# Fitting a nanobody to mycoredoxin

This site on bacterial mycoredoxin posed a mixed chemical problem. A tryptophan, a cysteine, a proline and valines offered nonpolar surface, but among them lay acids, arginines and small polar residues, many on loops. A binder had to cover the greasy parts while leaving the charged and polar groups with either water or a partner.

Target sequence: MIKMYTTSWCPDCVAAKTALKKKGLEFEEIDIEQTEGAAEYVMSVNGGRRSVPTLVYQGDAVSLSNFSRAKLDAYLEKHGLQGA

Starting nanobody (VHH): EVQLQASGGGLVQAGGSLRLSCAASGSLSHGYEMAWYRQSPGKERELVAKSDMYGIDYADSVKGRFTISNDAAKNTVDLQMNSLKPEDTAVYYCNAKYLGLRGGGYDIEEVWGQGTQVTVSS

Residues are numbered sequentially along each chain, not by an antibody scheme. All structures and outcomes here were computed, by predicting each complex and scoring its interface, and none was measured.

At the start, all three binding loops met the target's Trp9: Glu33 from CDR1, Asp52 and Tyr54 from CDR2, and Lys97, Leu99 and Ile108 from CDR3. CDR3 also reached the target's Arg49, Arg50, Ser65 and Asn66. Both chains happened to have a Glu33. Each mutant was made from, and compared with, the best design so far, called the parent.

## 1. D52P, Y98I and R102L

The mutant combining D52P, Y98I and R102L scored below the parent. Asp52 had rested against the target's Trp9, Tyr98 had grazed it, and the backbone of Arg102 had hydrogen-bonded to the target's Arg49. The mutant could not be placed reliably, so its contacts were unknown and no single mutation could be blamed.

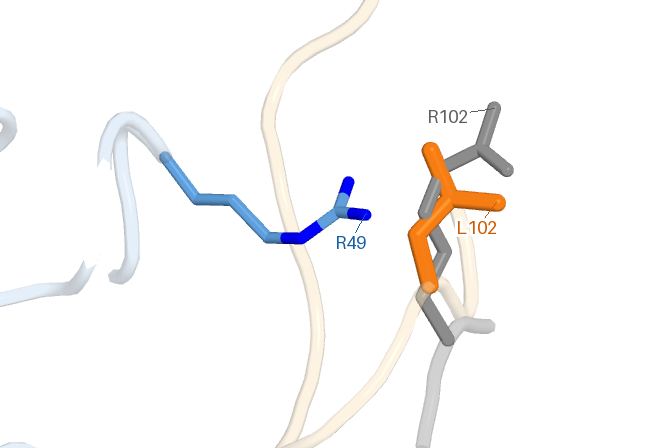
R102L near the target's Arg49, with the old side chain in gray, the new one in orange and the target in blue. In every panel, a dashed line is a polar contact in that particular model; the discussion ignores those that don't recur across predictions.

## 2. H30F

H30F, in CDR1, was predicted to impair binding. His30 had only brushed the target's Pro11 and Asp12, and no dependable complex emerged with phenylalanine. A wholly nonpolar ring may have been a poorer neighbour for the acid, though such light contacts explained little.

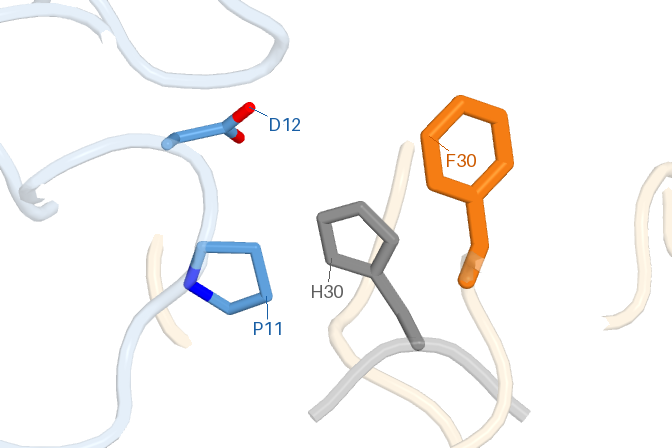
H30F beside the target's Pro11 and Asp12.

## 3. G31H, D52G and L99R

With G31H, D52G and L99R, the nanobody was less likely to bind, by the model. Gly31 had skimmed the target's Trp9 and Pro11, Asp52 had met Trp9, and Leu99 had covered Trp9 and Cys10. The new arrangement was uncertain. Putting a charge on that nonpolar patch was a plausible cost, but the other mutations could have contributed.

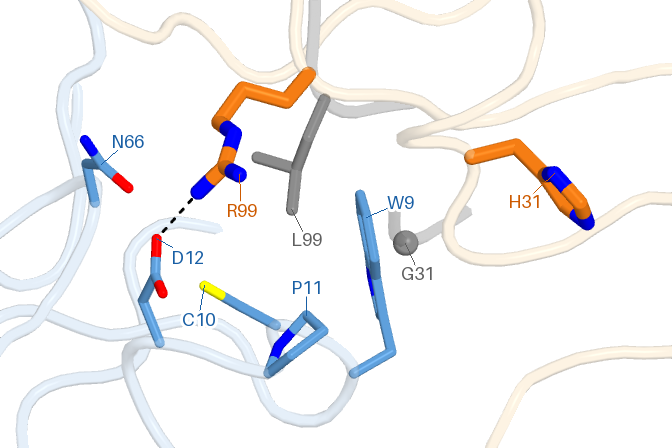
L99R and G31H with the target's Trp9, Cys10, Pro11, Asp12 and Asn66.

## 4. D52T and Y54W

The CDR2 pair D52T and Y54W was expected to hurt. In the parent, both positions touched the target's Trp9, and Tyr54 also lay against Ser8 and Val14. The model found no convincing placement for the mutant. Tryptophan may have been too bulky there, although it was not tested alone.

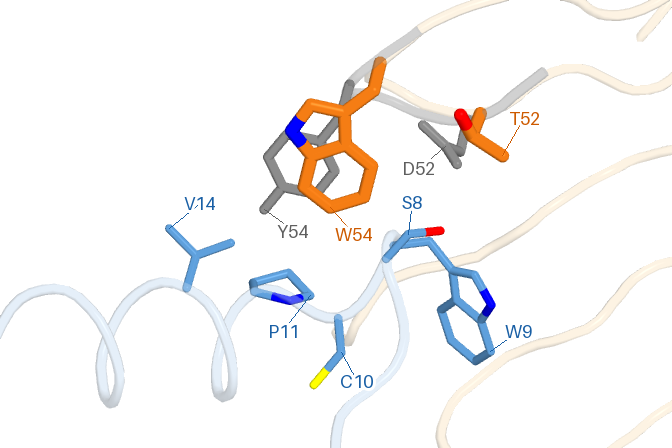
Y54W and D52T with the target's Ser8, Trp9, Cys10, Pro11 and Val14.

## 5. Y98F

Y98F scored about level with the parent, which was retained. Both rings made only glancing contact with the target's Trp9. Phenylalanine is tyrosine without its hydroxyl, so that group apparently contributed little at this CDR3 position.

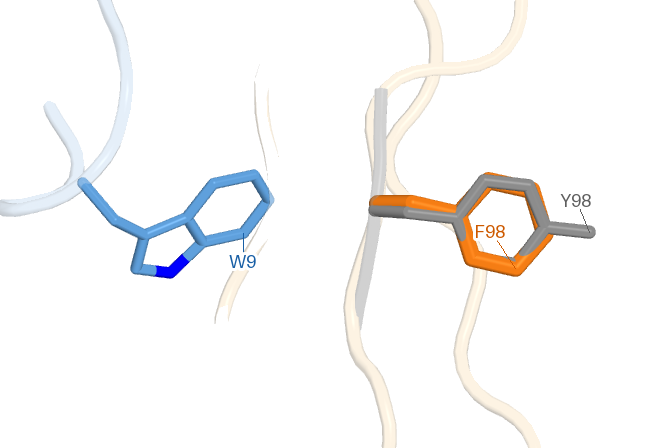
Y98F next to the target's Trp9.

## 6. Y98N and G104S

Together, Y98N and G104S gave a mutant that was inferior by the score. Tyr98 had sat at the edge of the target's Trp9, while the backbone of Gly104 had hydrogen-bonded to the target's Asn66. With no trustworthy structure for the pair, losing the ring at position 98 remained only a possible cause.

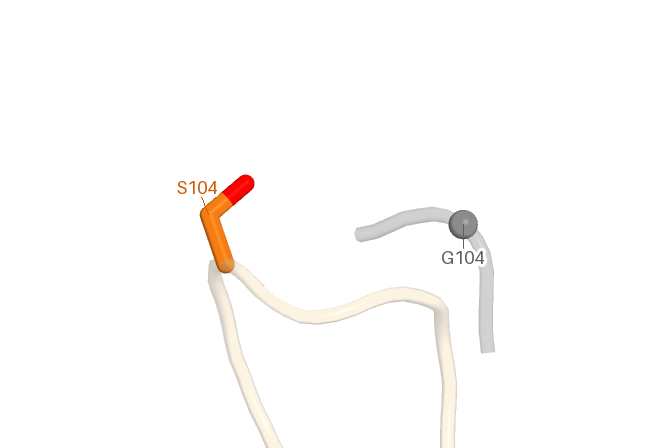
G104S laid onto the parent's pose, with no target residue near enough to draw.

## 7. G104D

G104D was predicted to improve binding greatly, and this mutant became the parent. Asp104 kept the backbone hydrogen bond that glycine had made to the target's Asn66, so the contacts did not explain the gain. Aspartate might have restricted a flexible stretch of CDR3, or its charge might have suited the basic residues around the site.

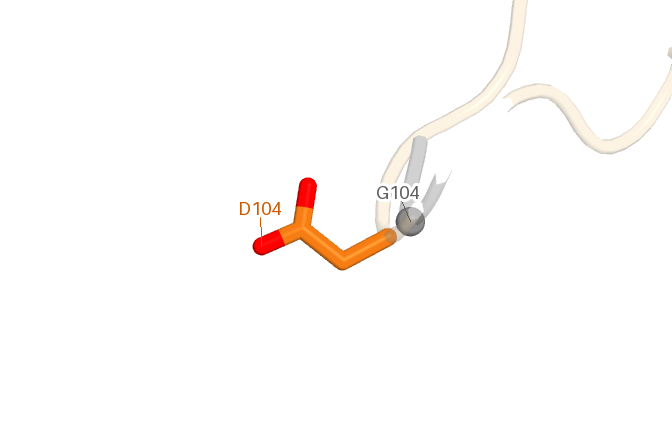
G104D, with no target residue close enough to be shown.

## 8. K97I and G105Q

The mutant with K97I and G105Q scored far below its parent. Lys97 had done two jobs, lying against the target's Trp9 and forming a salt bridge with the target's Glu33. Gly105 had lightly touched the target's Ser65 and Asn66. The mutant's position was unresolved. Isoleucine could not supply the salt bridge, and glutamine may have crowded the loop, so either could have been responsible.

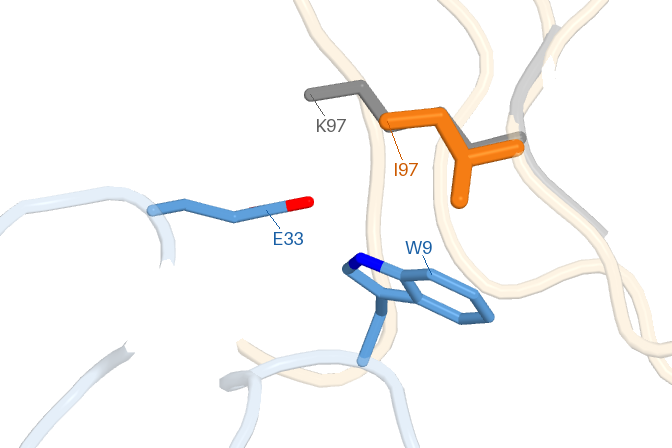
K97I laid onto the parent's pose, with the target's Trp9 and Glu33.

## 9. G100A and D107Y

G100A with D107Y was expected to help, and both were carried forward. Position 100 had no lasting target contact before or after. Asp107 had formed a salt bridge with the target's Arg49, whereas Tyr107 lay against both Arg49 and Ser51. An aromatic ring offers arginine a broad face, which may have outweighed the lost charge pair, though alanine could also have steadied the loop.

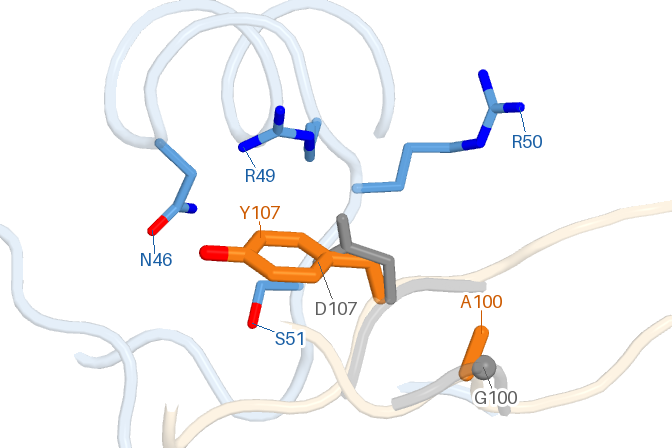
D107Y and G100A with the target's Asn46, Arg49, Arg50 and Ser51.

## 10. L99S and G105D

L99S and G105D made the nanobody far less likely to bind, by the model. Leu99 had covered the target's Trp9 and Cys10, and Gly105 had just reached its Ser65 and Asn66. No reliable complex was predicted. Small, polar serine probably left the nonpolar patch poorly covered, but position 105 may also have needed glycine's freedom.

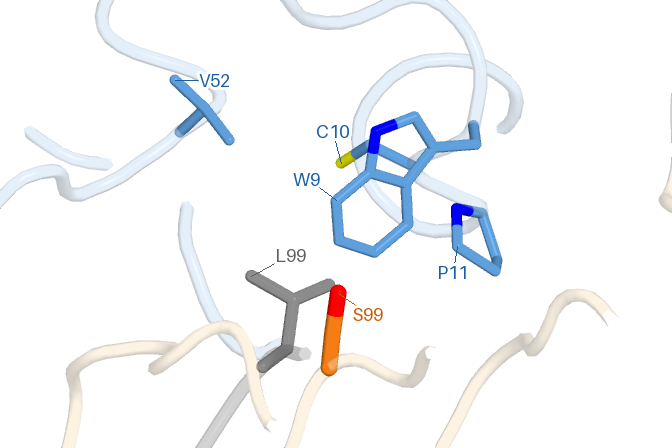
L99S among the target's Trp9, Cys10, Pro11 and Val52.

## 11. D52S, G55S and Y106H

The combination of D52S, G55S and Y106H was far superior by the score and became the parent. Ser52 met the target's Trp9 as aspartate had, and position 55 still made no steady contact.

His106 preserved tyrosine's backbone hydrogen bonds to the target's Ser51 and Ser65, along with its packing against Asn66. It added hydrogen bonds to the target's Asp12 and to the backbone of Asn66. Histidine's compact ring has nitrogens suited to such polar partners, making it the likeliest source of the gain, although no mutant isolated it.

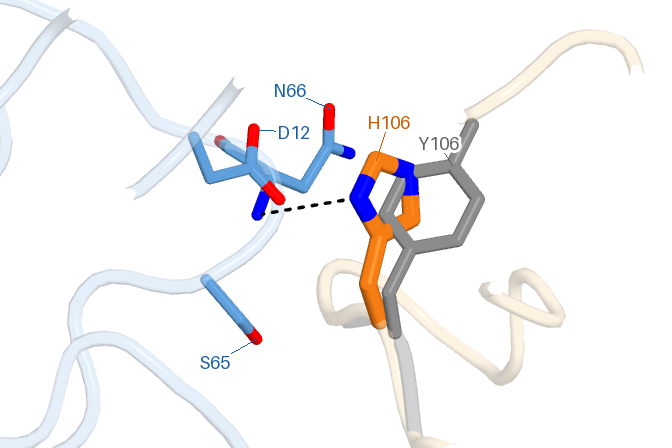
Y106H with the target's Asp12, Ser65 and Asn66.

## 12. L99F, Y107F and I108E

L99F, Y107F and I108E were jointly predicted to impair binding. Leu99 by now touched only the target's Trp9, and Phe99 reached Cys10 and Val52 as well. Phe107 kept tyrosine's contacts. Glu108 retained the backbone hydrogen bond with the target's Arg50 and gained a salt bridge to it, but lost Val52 and approached the target's Glu33. That repulsion and lost packing may have outweighed the additions.

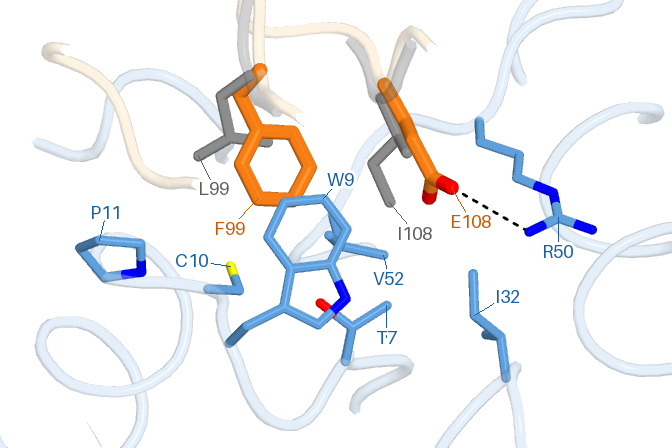
I108E and L99F with target residues including Trp9, Cys10, Arg50 and Val52.

## 13. G31L

G31L alone scored far below the parent. Gly31 had sat just within reach of the target's Trp9 and Pro11, and the leucine mutant could not be positioned with confidence. CDR1 may have lacked room for a large side chain here, or needed a backbone shape that favors glycine. Either reading also fitted the earlier mutant containing G31H.

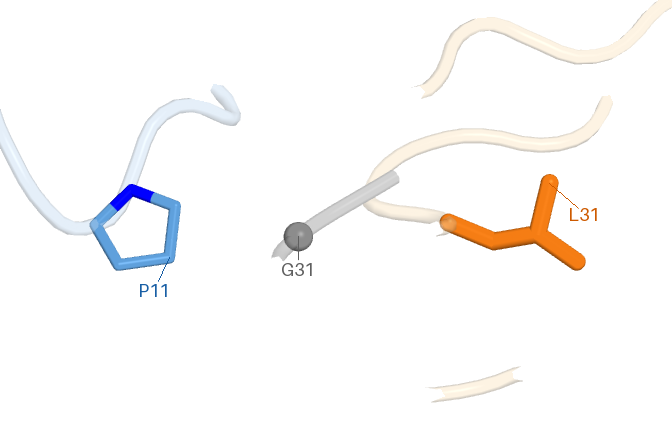
G31L laid onto the parent's pose, beside the target's Pro11.

## 14. R102D

R102D was expected to hurt badly. In this parent, Arg102 lay close to the target's Arg49, so reversing its charge might have seemed attractive, yet the model settled on no clear complex. The contacts did not account for this. One possibility was that another acid near the binder's own Asp104 and Glu109 disturbed CDR3.

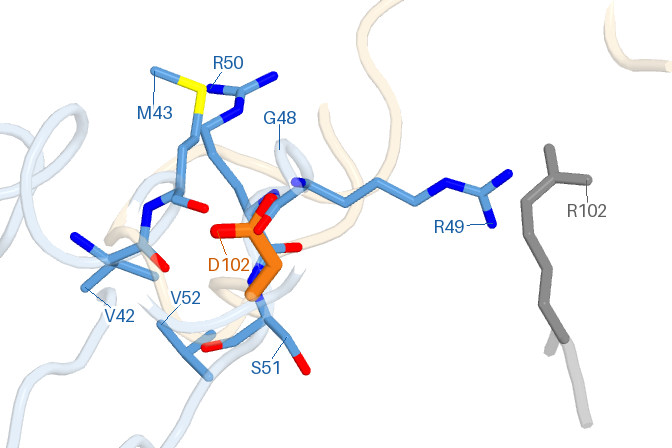
R102D laid onto the parent's pose, with target residues including Gly48, Arg49, Arg50 and Ser51.

## 15. R102Y and Y107D

The mutant carrying R102Y and Y107D was inferior by the score. Tyr102 replaced the like-charge approach to the target's Arg49 with packing. Asp107 still touched Arg49 and hydrogen-bonded to the backbone of Arg50, but lost Ser51. The binder's Ile108 also gained a backbone hydrogen bond to Arg50. Losing the ring at 107 may have cost more than these bonds returned, though losing Arg102 could also have mattered.

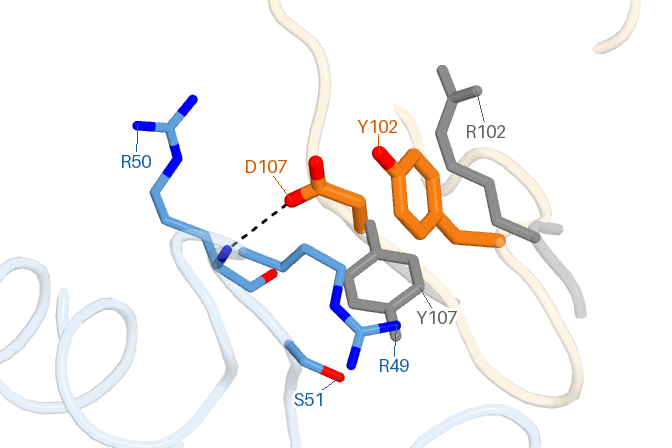
Y107D and R102Y with the target's Arg49, Arg50 and Ser51.

## 16. Y54R

Y54R left the nanobody less likely to bind, by the model. Tyr54 had spanned the target's Trp9, Pro11 and Val14. Arginine kept Trp9 and Val14 and hydrogen-bonded to the backbone of Ser8, but gave up Pro11. This nonpolar patch seemed to suit tyrosine's ring better than a flexible, charged chain.

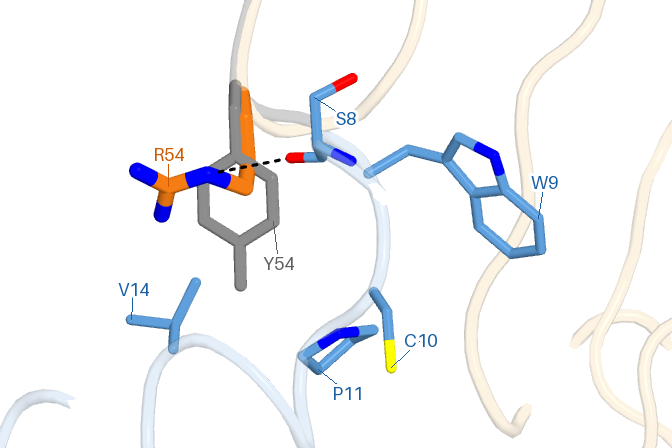
Y54R with the target's Ser8, Trp9, Cys10, Pro11 and Val14.

## 17. E33L and Y107D

E33L with Y107D scored below the parent. The binder's Leu33 stayed against the target's Trp9 and removed the like-charge pairing with the target's Glu33. The binder's Arg102 also no longer sat close to Arg49. Asp107 again traded the target's Ser51 for a hydrogen bond to the backbone of Arg50. Its presence in a second losing mutant cast suspicion on Y107D, without clearing E33L.

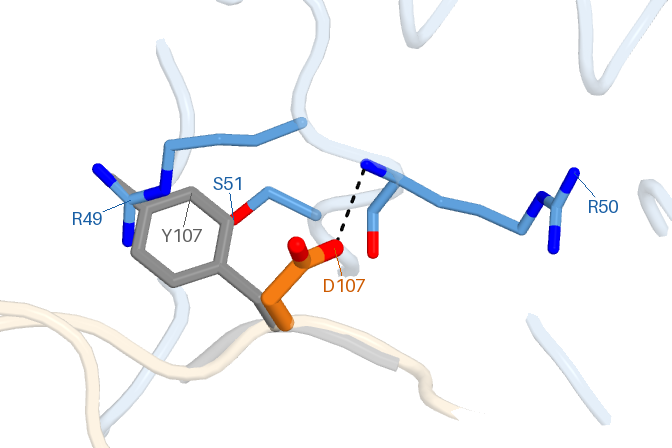
Y107D beside the target's Arg49, Arg50 and Ser51.

## 18. Y98R

Y98R was predicted to impair binding severely. Tyr98 had scarcely touched the target's Trp9, and the mutant had no well-defined placement, so direct contacts offered little explanation. Phenylalanine had been tolerated here, whereas isoleucine and asparagine had appeared in losing mutants. The pattern suggested that an aromatic ring supported the shape of CDR3.

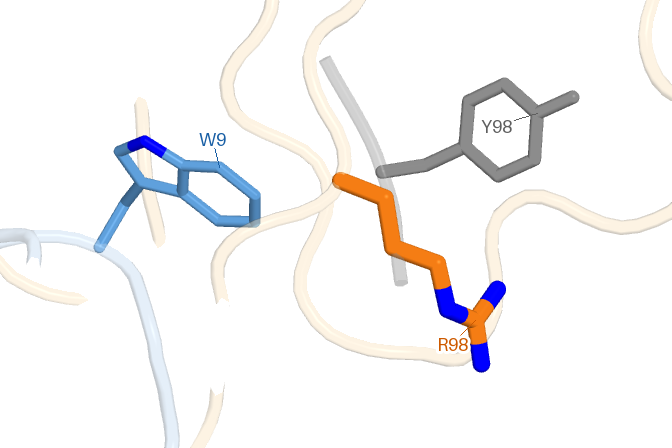
Y98R laid onto the parent's pose, near the target's Trp9.

## The final design

The best design was mutant 11, which carried D52S, G55S, G100A, G104D, Y106H and D107Y. It scored far above the starting nanobody, and its interface was predicted with confidence.

Final sequence: EVQLQASGGGLVQAGGSLRLSCAASGSLSHGYEMAWYRQSPGKERELVAKSSMYSIDYADSVKGRFTISNDAAKNTVDLQMNSLKPEDTAVYYCNAKYLALRGDGHYIEEVWGQGTQVTVSS

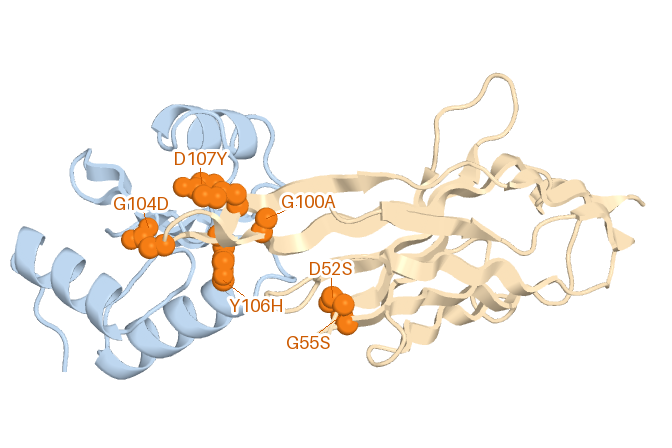
The whole final complex, with the target in pale blue, the binder in pale orange and the side chains that differ from the start as orange spheres.

## What this target wants from a binder

The predictions favored surrounding the target's Trp9 and its nonpolar neighbours with the binder's Tyr54 ring and the aliphatic Leu99 and Ile108. Lys97 added both packing and a salt bridge to the target's Glu33, while a small serine sufficed at position 52.

On the polar side, they favored histidine at 106, hydrogen-bonded to the target's Asp12 and Asn66, and tyrosine at 107, against Arg49 and Ser51, although both arrived with other mutations. Aspartate at 104 gave the only gain traced to a single mutation. In the final complex, its backbone bonded to the target's Asn66 and Lys71.

The model also favored keeping the binder's His30, Gly31, Arg102 and an aromatic ring at 98, despite their slight or seemingly unfavorable contacts. The clearest things to avoid were bulk at 31, arginine at 54 or 98, and aspartate at 102. Combined mutations argued more tentatively against polar or charged residues at 99, an acid at 108, and replacing Lys97 or Gly105.